# Mutating an antibody against an AraC family ligand binding domain

The target is an AraC family ligand binding domain-containing protein from Bacillota.

Target sequence, possibly one domain of the protein: MQNYIFSNDFYKNIDLMVYTSGHEKCEPSHSYGPVVRTSYMFHYIHSGKGIYKCRDKTWHLKAGDMFLMIPQERIYYEADQDDPWEYSWIGLKGLKAEETIGRSTIFEDLVVHLPETSRIPRSFLACRLEE

Starting antibody Fv, numbered sequentially along each chain: VH: QVQLVQSGAEVRKPGASVKVSCKASGDSFSDYEFSWVRQAPGQGLEWMGGIYHEFDVTNYAQAFQGRVTITANESTSTAYMELSSLRSEDTAIYYCAREGENTVGFDYWGAGTLVTVSS VL: DIQMTQSPSTLSASIGDRVTITCRASEGIFSVAAWYQQKPGKAPKLLIYKGSNLNSGAPSRFSGSGSGTDFTLTISSLQPDDFATYYCQQDLTKPLTFGGGTKLEIK

The predicted pose of the binder on its target:
Amino acid sequence: MQNYIFSNDFYKNIDLMVYTSGHEKCEPSHSYGPVVRTSYMFHYIHSGKGIYKCRDKTWHLKAGDMFLMIPQERIYYEADQDDPWEYSWIGLKGLKAEETIGRSTIFEDLVVHLPETSRIPRSFLACRLEE
Amino acid sequence: QVQLVQSGAEVRKPGASVKVSCKASGDSFSDYEFSWVRQAPGQGLEWMGGIYHEFDVTNYAQAFQGRVTITANESTSTAYMELSSLRSEDTAIYYCAREGENTVGFDYWGAGTLVTVSS
Amino acid sequence: DIQMTQSPSTLSASIGDRVTITCRASEGIFSVAAWYQQKPGKAPKLLIYKGSNLNSGAPSRFSGSGSGTDFTLTISSLQPDDFATYYCQQDLTKPLTFGGGTKLEIK
């Protein structure tokens, strides 16, 4: 997959919207943070490995894993030096983003493994193709 | 040019409070975390706490929890640190420092404010 | 809290020497470490961020290496302006913590 970033202006409907999406084949040891985020961001890992740190926990993640970054929490992530991850992300905004995500198990767990039959991986692929 | 300008030296008696200011210029104030770091005479650096004003997020080192209050005023681009119940061992230079653009380390520091606590 | 153990506490060296200062974190901090130079009466100055990146304006004779728990600051050829105290810092987990410092003195 090629690297790309897509960002939209606000949609007219403020209930729930994709604010940004993108895809990156990360360089070895590519890192982001420590930083406090302003929006909900889902990252889905297509291949490779990396780490995600939030809430005094560290996860070692691999293909098929997804992690959530939550507003007002300090996060850090880093691609593996030898097998750097390739991921896609979706940033969400809107009044229903907090309500919907706040009731989900991923809000509490921050990380989930998605089976190959999950529709979420197809949603990330669709965002890439909208490129 | 980013600059952090701190208030002048202070002298206090034990049991009093002191409030030190740090005015930032050059960049957006709300985009950065500002921290307070102190250094007692002949000693190393000690992080006291910090503020990310946009989210009203503050963190304090446990050693100062309950005695330190860090606040900010975005309209004046000024961060404040107030330390209460002063003791003689609180005599130190108090620095404000800004988190770097690369989010690791403090790339800008104030010149420091000497606070002397004596009877 | 993550402890940063810096060594040596004092180092004597001559102009032109290659100097190495080390710092060990009590637990893994990935590459989230910084190095500072401080001269008497002055604020610290950032030299290295994220373990190995040279900060803008820092002399190229300074370099950083390491990840995980073990970090090194190297001065390739010591200059008169380099006699100062050096601190490492972890920036991964609050409270943010500094090493005890290394005072670099002229031999």
């Amino acid at each position: 997959m090629q690297n790309y970033i897509f960002s939209n202006d606000f949609y007219k409907n403020i209930d729930l919207m994709v604010y940004t999406s993108g895809h990156e084949k990360c360089e070895p040891s590519h890192s982001y943070g420590p930083v406090v985020r302003t929006s909900y961001m889902f990252h889905y890992i297509h291949s490779g490995k990396g780490i995600y740190k939030c809430r005094d926990k560290t996860w070692h993640l691999k293909a098929g894993d997804m992690f959530l970054m939550i507003p007002q929490e300090r996060i850090y992530y880093e691609a593996d030096q030898d097998d750097p991850w390739e991921y896609s992300w979706i940033g969400l905004k809107g009044l229903k983003a907090e309500e919907t995500i706040g009731r989900s198990t991923i809000f509490e767990d921050l990380v989930v493994h998605l089976p190959e039959t999950s529709r979420i991986p197809r949603s990330f692929l669709a965002c890439r193709l909208e490129e | 040019q980013v600059q952090l300008v701190q208030s002048g030296a202070e002298v206090r008696k034990p049991g009093a409070s002191v409030k030190v200011s740090c005015k930032a210029s050059g960049d957006s104030f709300s985009d950065y975390e500002f921290s307070w770091v102190r250094q007692a005479p002949g000693q190393g650096l000690e992080w006291m706490g910090g503020i990310y004003h946009e989210f009203d997020v503050t963190n304090y080192a446990q050693a100062f929890q309950g005695r330190v209050t860090i606040t900010a005023n975005e309209s004046t681009s000024t961060a404040y640190m107030e330390l209460s119940s002063l003791r003689s061992e609180d005599t130190a230079i108090y620095y404000c420092a800004r988190e770097g653009e690369n989010t690791v380390g403090f790339d800008y520091w104030g010149a420091g404010t000497l606070v002397t606590v004596s009877s | 809290d993550i402890q940063m153990t810096q060594s040596p506490s004092t180092l004597s060296a001559s102009i032109g020497d290659r100097v190495t200062i080390t710092c060990r974190a009590s637990e893994g901090i990935f590459s989230v470490a910084a190095w500072y130079q401080q001269k008497p009466g002055k604020a610290p100055k950032l030299l290295i961020y994220k373990g190995s990146n040279l900060n803008s304006g820092a002399p190229s004779r300074f370099s950083g290496s390491g990840s995980g728990t073990d970090f090194t600051l190297t001065i390739s050829s010591l200059q008169p302006d380099d006699f100062a105290t050096y601190y490492c810092q972890q920036d991964l987990t609050k409270p943010l913590t500094f090493g005890g410092g290394t005072k670099l003195e002229i031999k």

Every structure and binding outcome here comes from prediction, with nothing measured.

## 1. What does light Thr93→Tyr do?

Result: The mutant is inferior by the score, and the starting design remains the reference. In CDR-L3, light Thr93 only grazes target Lys53, Asp56 and Arg74. With tyrosine, the complex cannot be placed confidently, so contacts do not explain the loss.

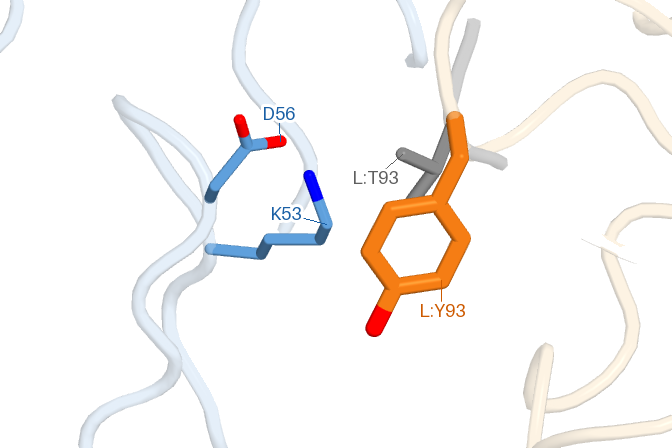
Light Thr93→Tyr near target Lys53 and Asp56, with the old side chain gray, the new one orange and target residues blue. The close-ups each come from a single predicted structure, whose polar contacts are dashed; the text goes by what most predictions agree on, which may be fewer bonds.

## 2. How does light Phe30→Tyr fare?

Result: By the score it is inferior, and it is dropped. Light Phe30, in CDR-L1, rests against target Ile51, Thr58 and Tyr76, whereas the mutant has no reliable pose. Tyrosine adds only a hydroxyl, which may be costly to bury against this largely nonpolar patch.

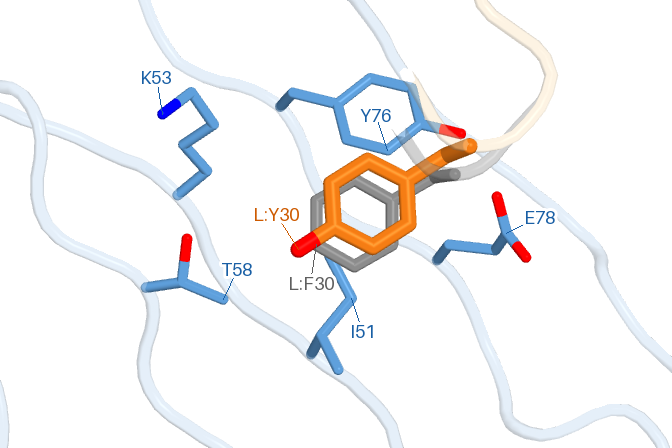
Light Phe30→Tyr with target Ile51, Lys53, Thr58, Tyr76 and Glu78.

## 3. What happens with heavy Val104→Arg?

Result: The score marks this mutation as inferior, so valine stays. Heavy Val104, in CDR-H3, brushes target Gly33 and Pro34. The arginine mutant's placement is uncertain, but a long, charged side chain plausibly finds too little room beside this target loop.

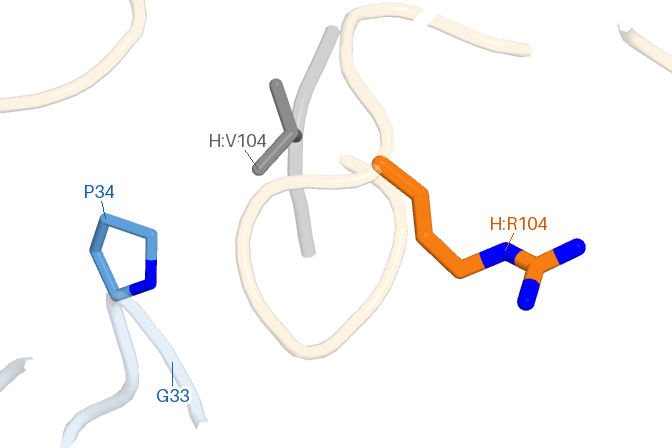
Heavy Val104→Arg, laid onto the earlier design's pose, beside target Gly33 and Pro34.

## 4. What is the effect of heavy Tyr52→Met?

Result: Methionine is inferior by the score and is not kept. Heavy Tyr52, in CDR-H2, lies against target Val36, and no dependable pose emerges without it. A flexible chain may be a poor substitute for a broad, rigid ring over that valine.

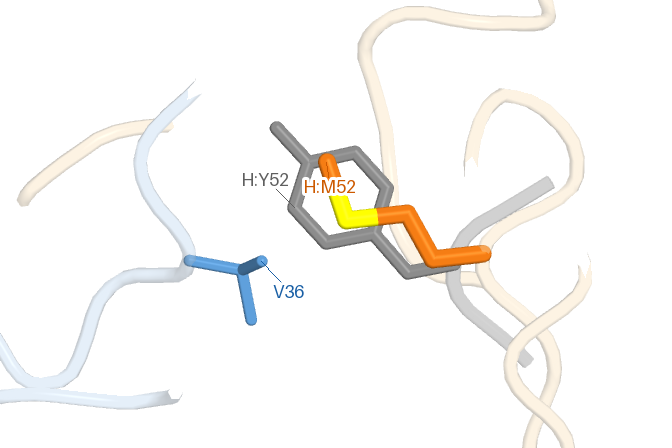
Heavy Tyr52→Met beside target Val36.

## 5. What follows from heavy Thr58→Pro?

Result: The mutant is superior by the score and becomes the reference. Neither residue at this CDR-H2 position makes a lasting contact with the target, and light Phe30 loses its packing against target Thr58, so contacts do not account for the gain. Proline restricts the backbone and might steady the loop that carries heavy Tyr52 and Phe55.

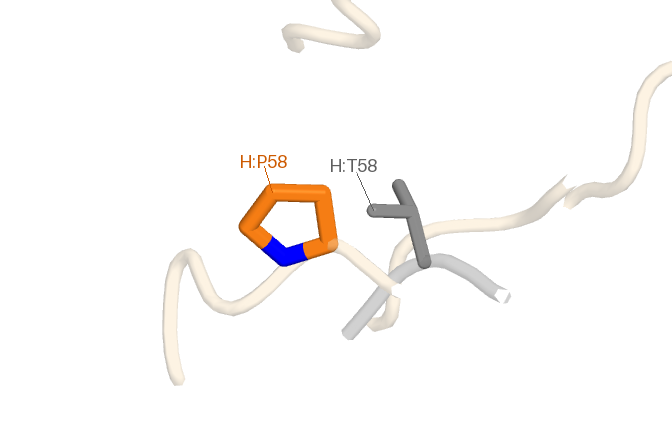
Heavy Thr58→Pro, with no target residue close enough to draw.

## 6. How does heavy Val57→Leu/light Ser31→Arg compare?

Result: Superior by the score, this pair joins heavy Pro58 in the new reference. In CDR-H2, heavy Val57 only skims target Gln72, while the longer leucine packs against it. In CDR-L1, light Ser31 by now barely reaches target Tyr76. Arginine there forms hydrogen bonds with target Ser29 and Gln81 and a salt bridge with Glu78, chemistry well suited to a polar, acidic patch. Extra reach may help at both sites, but neither mutation is tested alone.

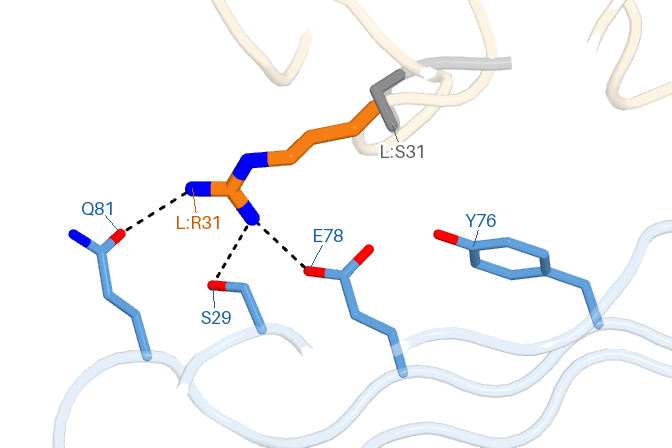
Light Ser31→Arg with target Ser29, Tyr76, Glu78 and Gln81.

## 7. What does heavy Phe55→Arg/light Asp91→Glu do?

Result: The pair is far inferior by the score and is discarded. Heavy Phe55, in CDR-H2, packs against target Val36, Arg37, Thr38 and Gln72, while arginine holds no steady contact. In CDR-L3, light Glu91 keeps the backbone hydrogen bond to target Arg74 but loses the salt bridge that aspartate makes. Light Leu92 also loses its backbone bond to Arg74.

New contacts, from heavy Asn102 to target Tyr32 and from light Lys50 to the target Gly33 backbone, evidently do not compensate. Either mutation could be responsible, or both.

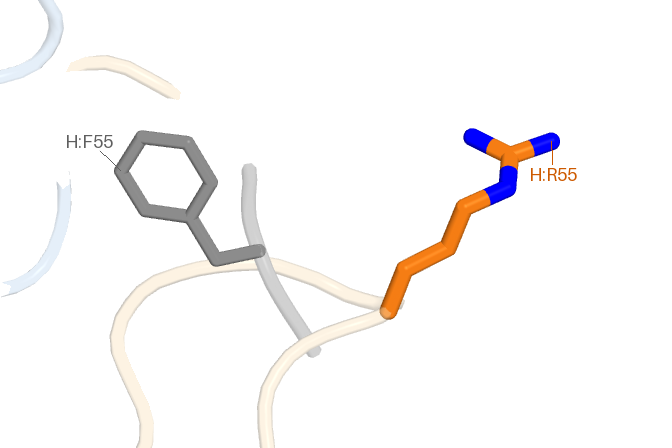
Heavy Phe55→Arg, with the old binder laid onto the new pose and no target residue close enough to draw.

## 8. What about heavy Phe55→Asn/light Leu96→Glu?

Result: The score rates the pair inferior, leaving the reference unchanged. Asparagine retains none of heavy Phe55's packing, and heavy Leu57 comes away from target Gln72. In CDR-L3, light Leu96 grazes target Arg74, but glutamate makes no steady contact despite its complementary charge. Heavy Asn102 and light Lys50 gain the same contacts as in step 7, and light Arg31 packs against target Ser29. The lost ring is a likely cause, though this step cannot separate the mutations.

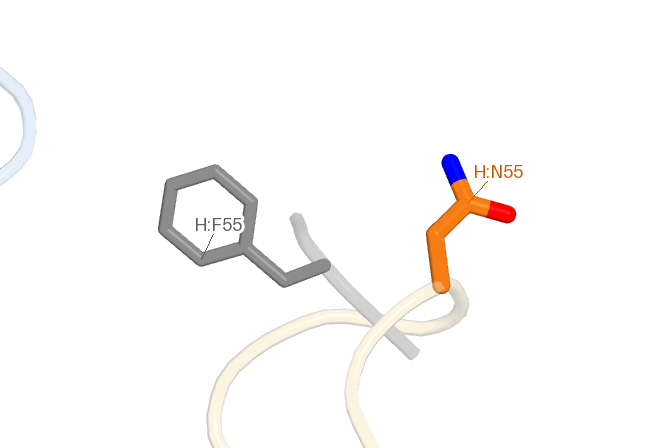
Heavy Phe55→Asn, with the old binder laid onto the new pose and no target residue near enough to show.

## 9. How does heavy Phe55→Asn fare alone?

Result: It is far inferior by the score, so phenylalanine stays. The ring's packing disappears again, along with heavy Leu57's contact with target Gln72 and light Leu92's backbone bond to target Arg74. Heavy Glu33 gains a salt bridge with target Arg74, and heavy Glu101 packs against target Val35.

This isolates heavy Phe55 and suggests that its nonpolar ring anchors the interface in a way polar replacements cannot. Light Glu96 may have softened the loss in step 8, though it shows no contact that would explain this.

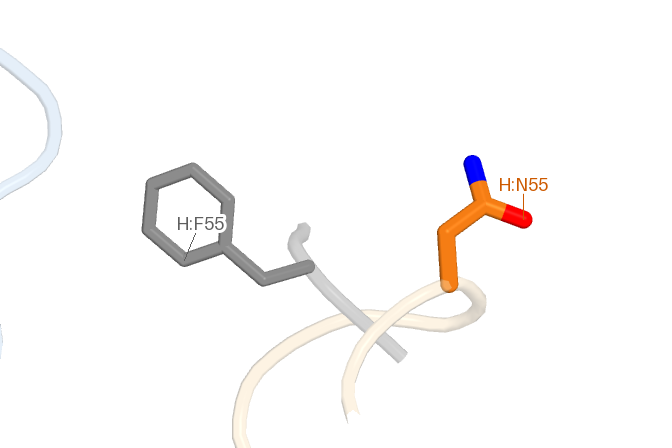
Heavy Phe55→Asn as a single mutation, with the old binder laid onto the new pose and no target residue within drawing distance.

## 10. What does light Thr93→Tyr do in the current reference?

Result: The two designs are about level by the score, and threonine is retained. Tyrosine trades glancing contacts with target Lys53, Asp56 and Arg74 for packing against Lys53, while light Arg31 gains packing against target Ser29. The same mutation is inferior in step 1, so its effect seems to depend on the rest of the antibody. In neither setting does it help.

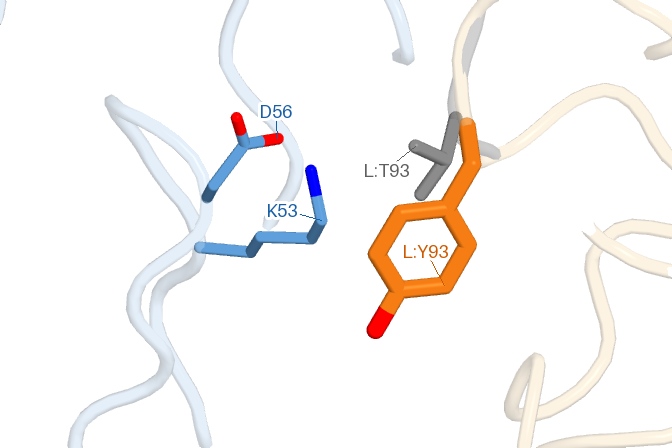
Light Thr93→Tyr near target Lys53 and Asp56.

## 11. What happens with heavy Asn102→Asp?

Result: The score shows little difference, and the reference stands. In CDR-H3, heavy Asn102 brushes target Tyr32, and aspartate brushes target Ser31, Tyr32 and Gly33. The side chains are similar in shape, and the added charge finds no salt bridge partner, which may explain the tie.

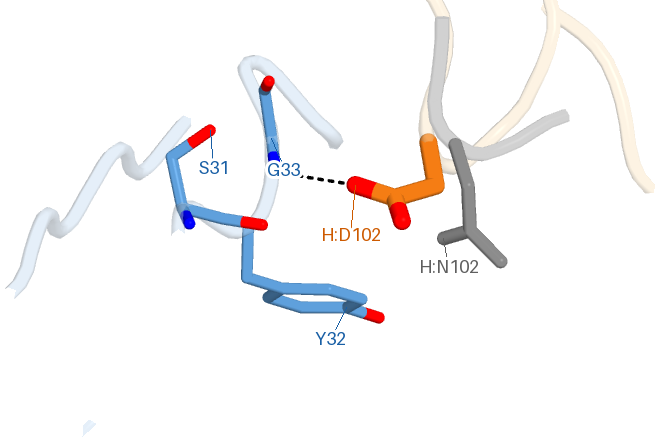
Heavy Asn102→Asp with target Ser31, Tyr32 and Gly33.

## 12. How does heavy Val104→Ala compare?

Result: Alanine is superior by the score and enters the reference. Like valine, it touches target Gly33 and Pro34 only lightly. The difference appears at heavy Asn102, which now packs against target Tyr32 and hydrogen bonds to the backbone of target Ser31 and Gly33. A smaller side chain may let CDR-H3 settle against the target, a reading that also fits the loss with arginine in step 3.

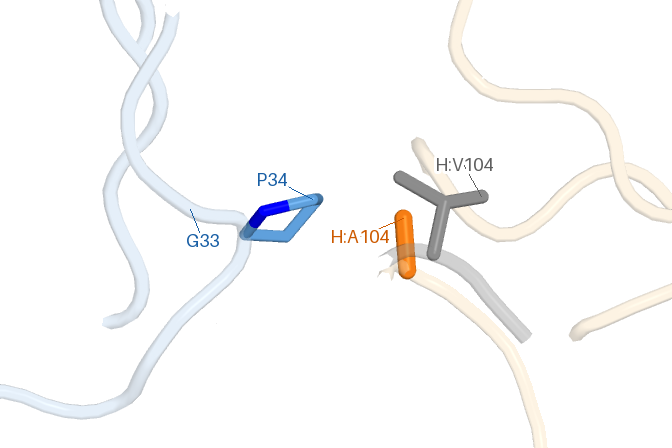
Heavy Val104→Ala beside target Gly33 and Pro34.

## 13. What is the effect of light Lys94→Tyr?

Result: The mutant is comparable by the score and is not carried forward. Light Lys94, in CDR-L3, packs against target Arg74, placing two positive charges close together. Tyrosine keeps the packing, removes the like charge and adds a hydrogen bond to Arg74. The contacts look more favorable and do not explain why no gain follows.

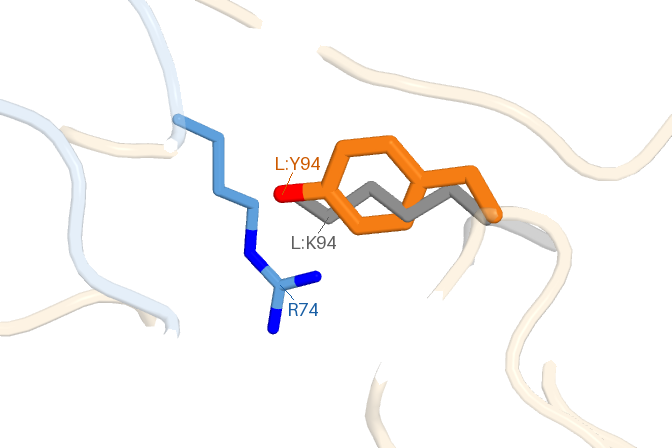
Light Lys94→Tyr beside target Arg74.

## 14. What does heavy Asn102→Asp do alongside heavy Ala104?

Result: The designs are roughly equal by the score, so asparagine stays. Aspartate keeps the packing against target Tyr32 and the hydrogen bond to the Gly33 backbone, but loses the bond to the target Ser31 backbone. Unlike asparagine, its side chain cannot donate a hydrogen bond. Together with step 11, this suggests that either residue serves here.

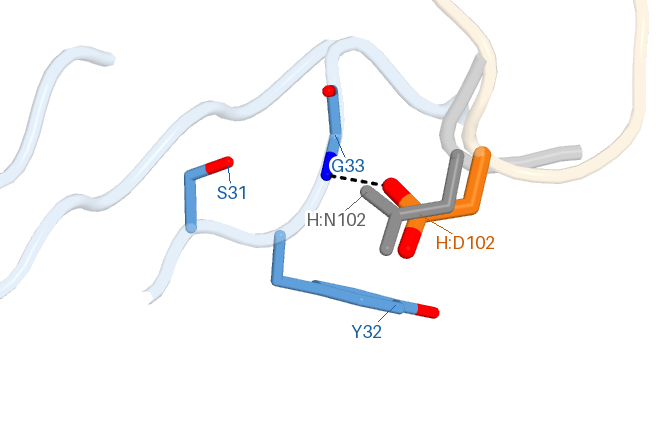
Heavy Asn102→Asp in the heavy Ala104 background, with target Ser31, Tyr32 and Gly33.

## Which design comes out on top?

The reference from step 12 is the best overall, carrying heavy Val57→Leu/Thr58→Pro/Val104→Ala and light Ser31→Arg. It is far superior to the start by the score, and its interface is predicted with moderate confidence.

Final sequence: VH: QVQLVQSGAEVRKPGASVKVSCKASGDSFSDYEFSWVRQAPGQGLEWMGGIYHEFDLPNYAQAFQGRVTITANESTSTAYMELSSLRSEDTAIYYCAREGENTAGFDYWGAGTLVTVSS VL: DIQMTQSPSTLSASIGDRVTITCRASEGIFRVAAWYQQKPGKAPKLLIYKGSNLNSGAPSRFSGSGSGTDFTLTISSLQPDDFATYYCQQDLTKPLTFGGGTKLEIK

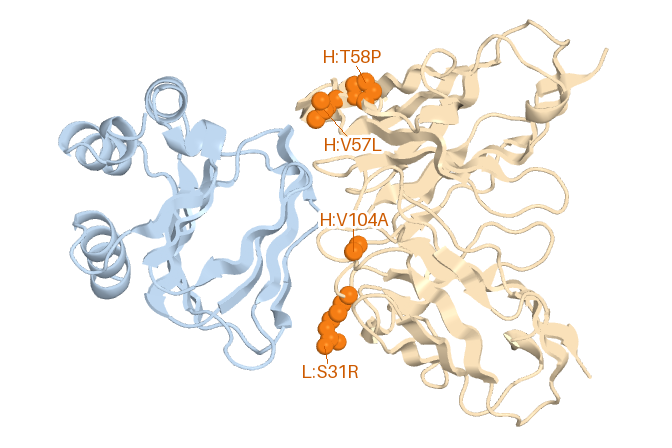
The whole final complex, with the target pale blue, the binder pale orange and side chains that differ from the start as orange spheres.

## What does this target want from a binder?

The predictions favor aromatic rings at heavy Tyr52 and Phe55, covering target Val36 and Thr38, and at light Phe30, against target Ile51 and Tyr76. Light Val32 and Leu92 add nonpolar packing around Tyr76. Target Arg74 forms salt bridges with light Asp91 and heavy Glu99, suggesting a preference for acidic partners. Heavy Asn102 and light Lys50 supply hydrogen bonds along target Ser31 to Gly33.

They also favor a small residue at heavy 104 and proline at heavy 58. Heavy Leu57 and light Arg31 are supported as a pair, although of the arginine's polar contacts only the bond to target Gln81 persists in the final model.

They argue against polar replacements for heavy Phe55, methionine at heavy 52, a hydroxyl on light Phe30 and arginine at heavy 104. Tyrosine at light 93 or 94 brings no predicted benefit, even where it adds a contact.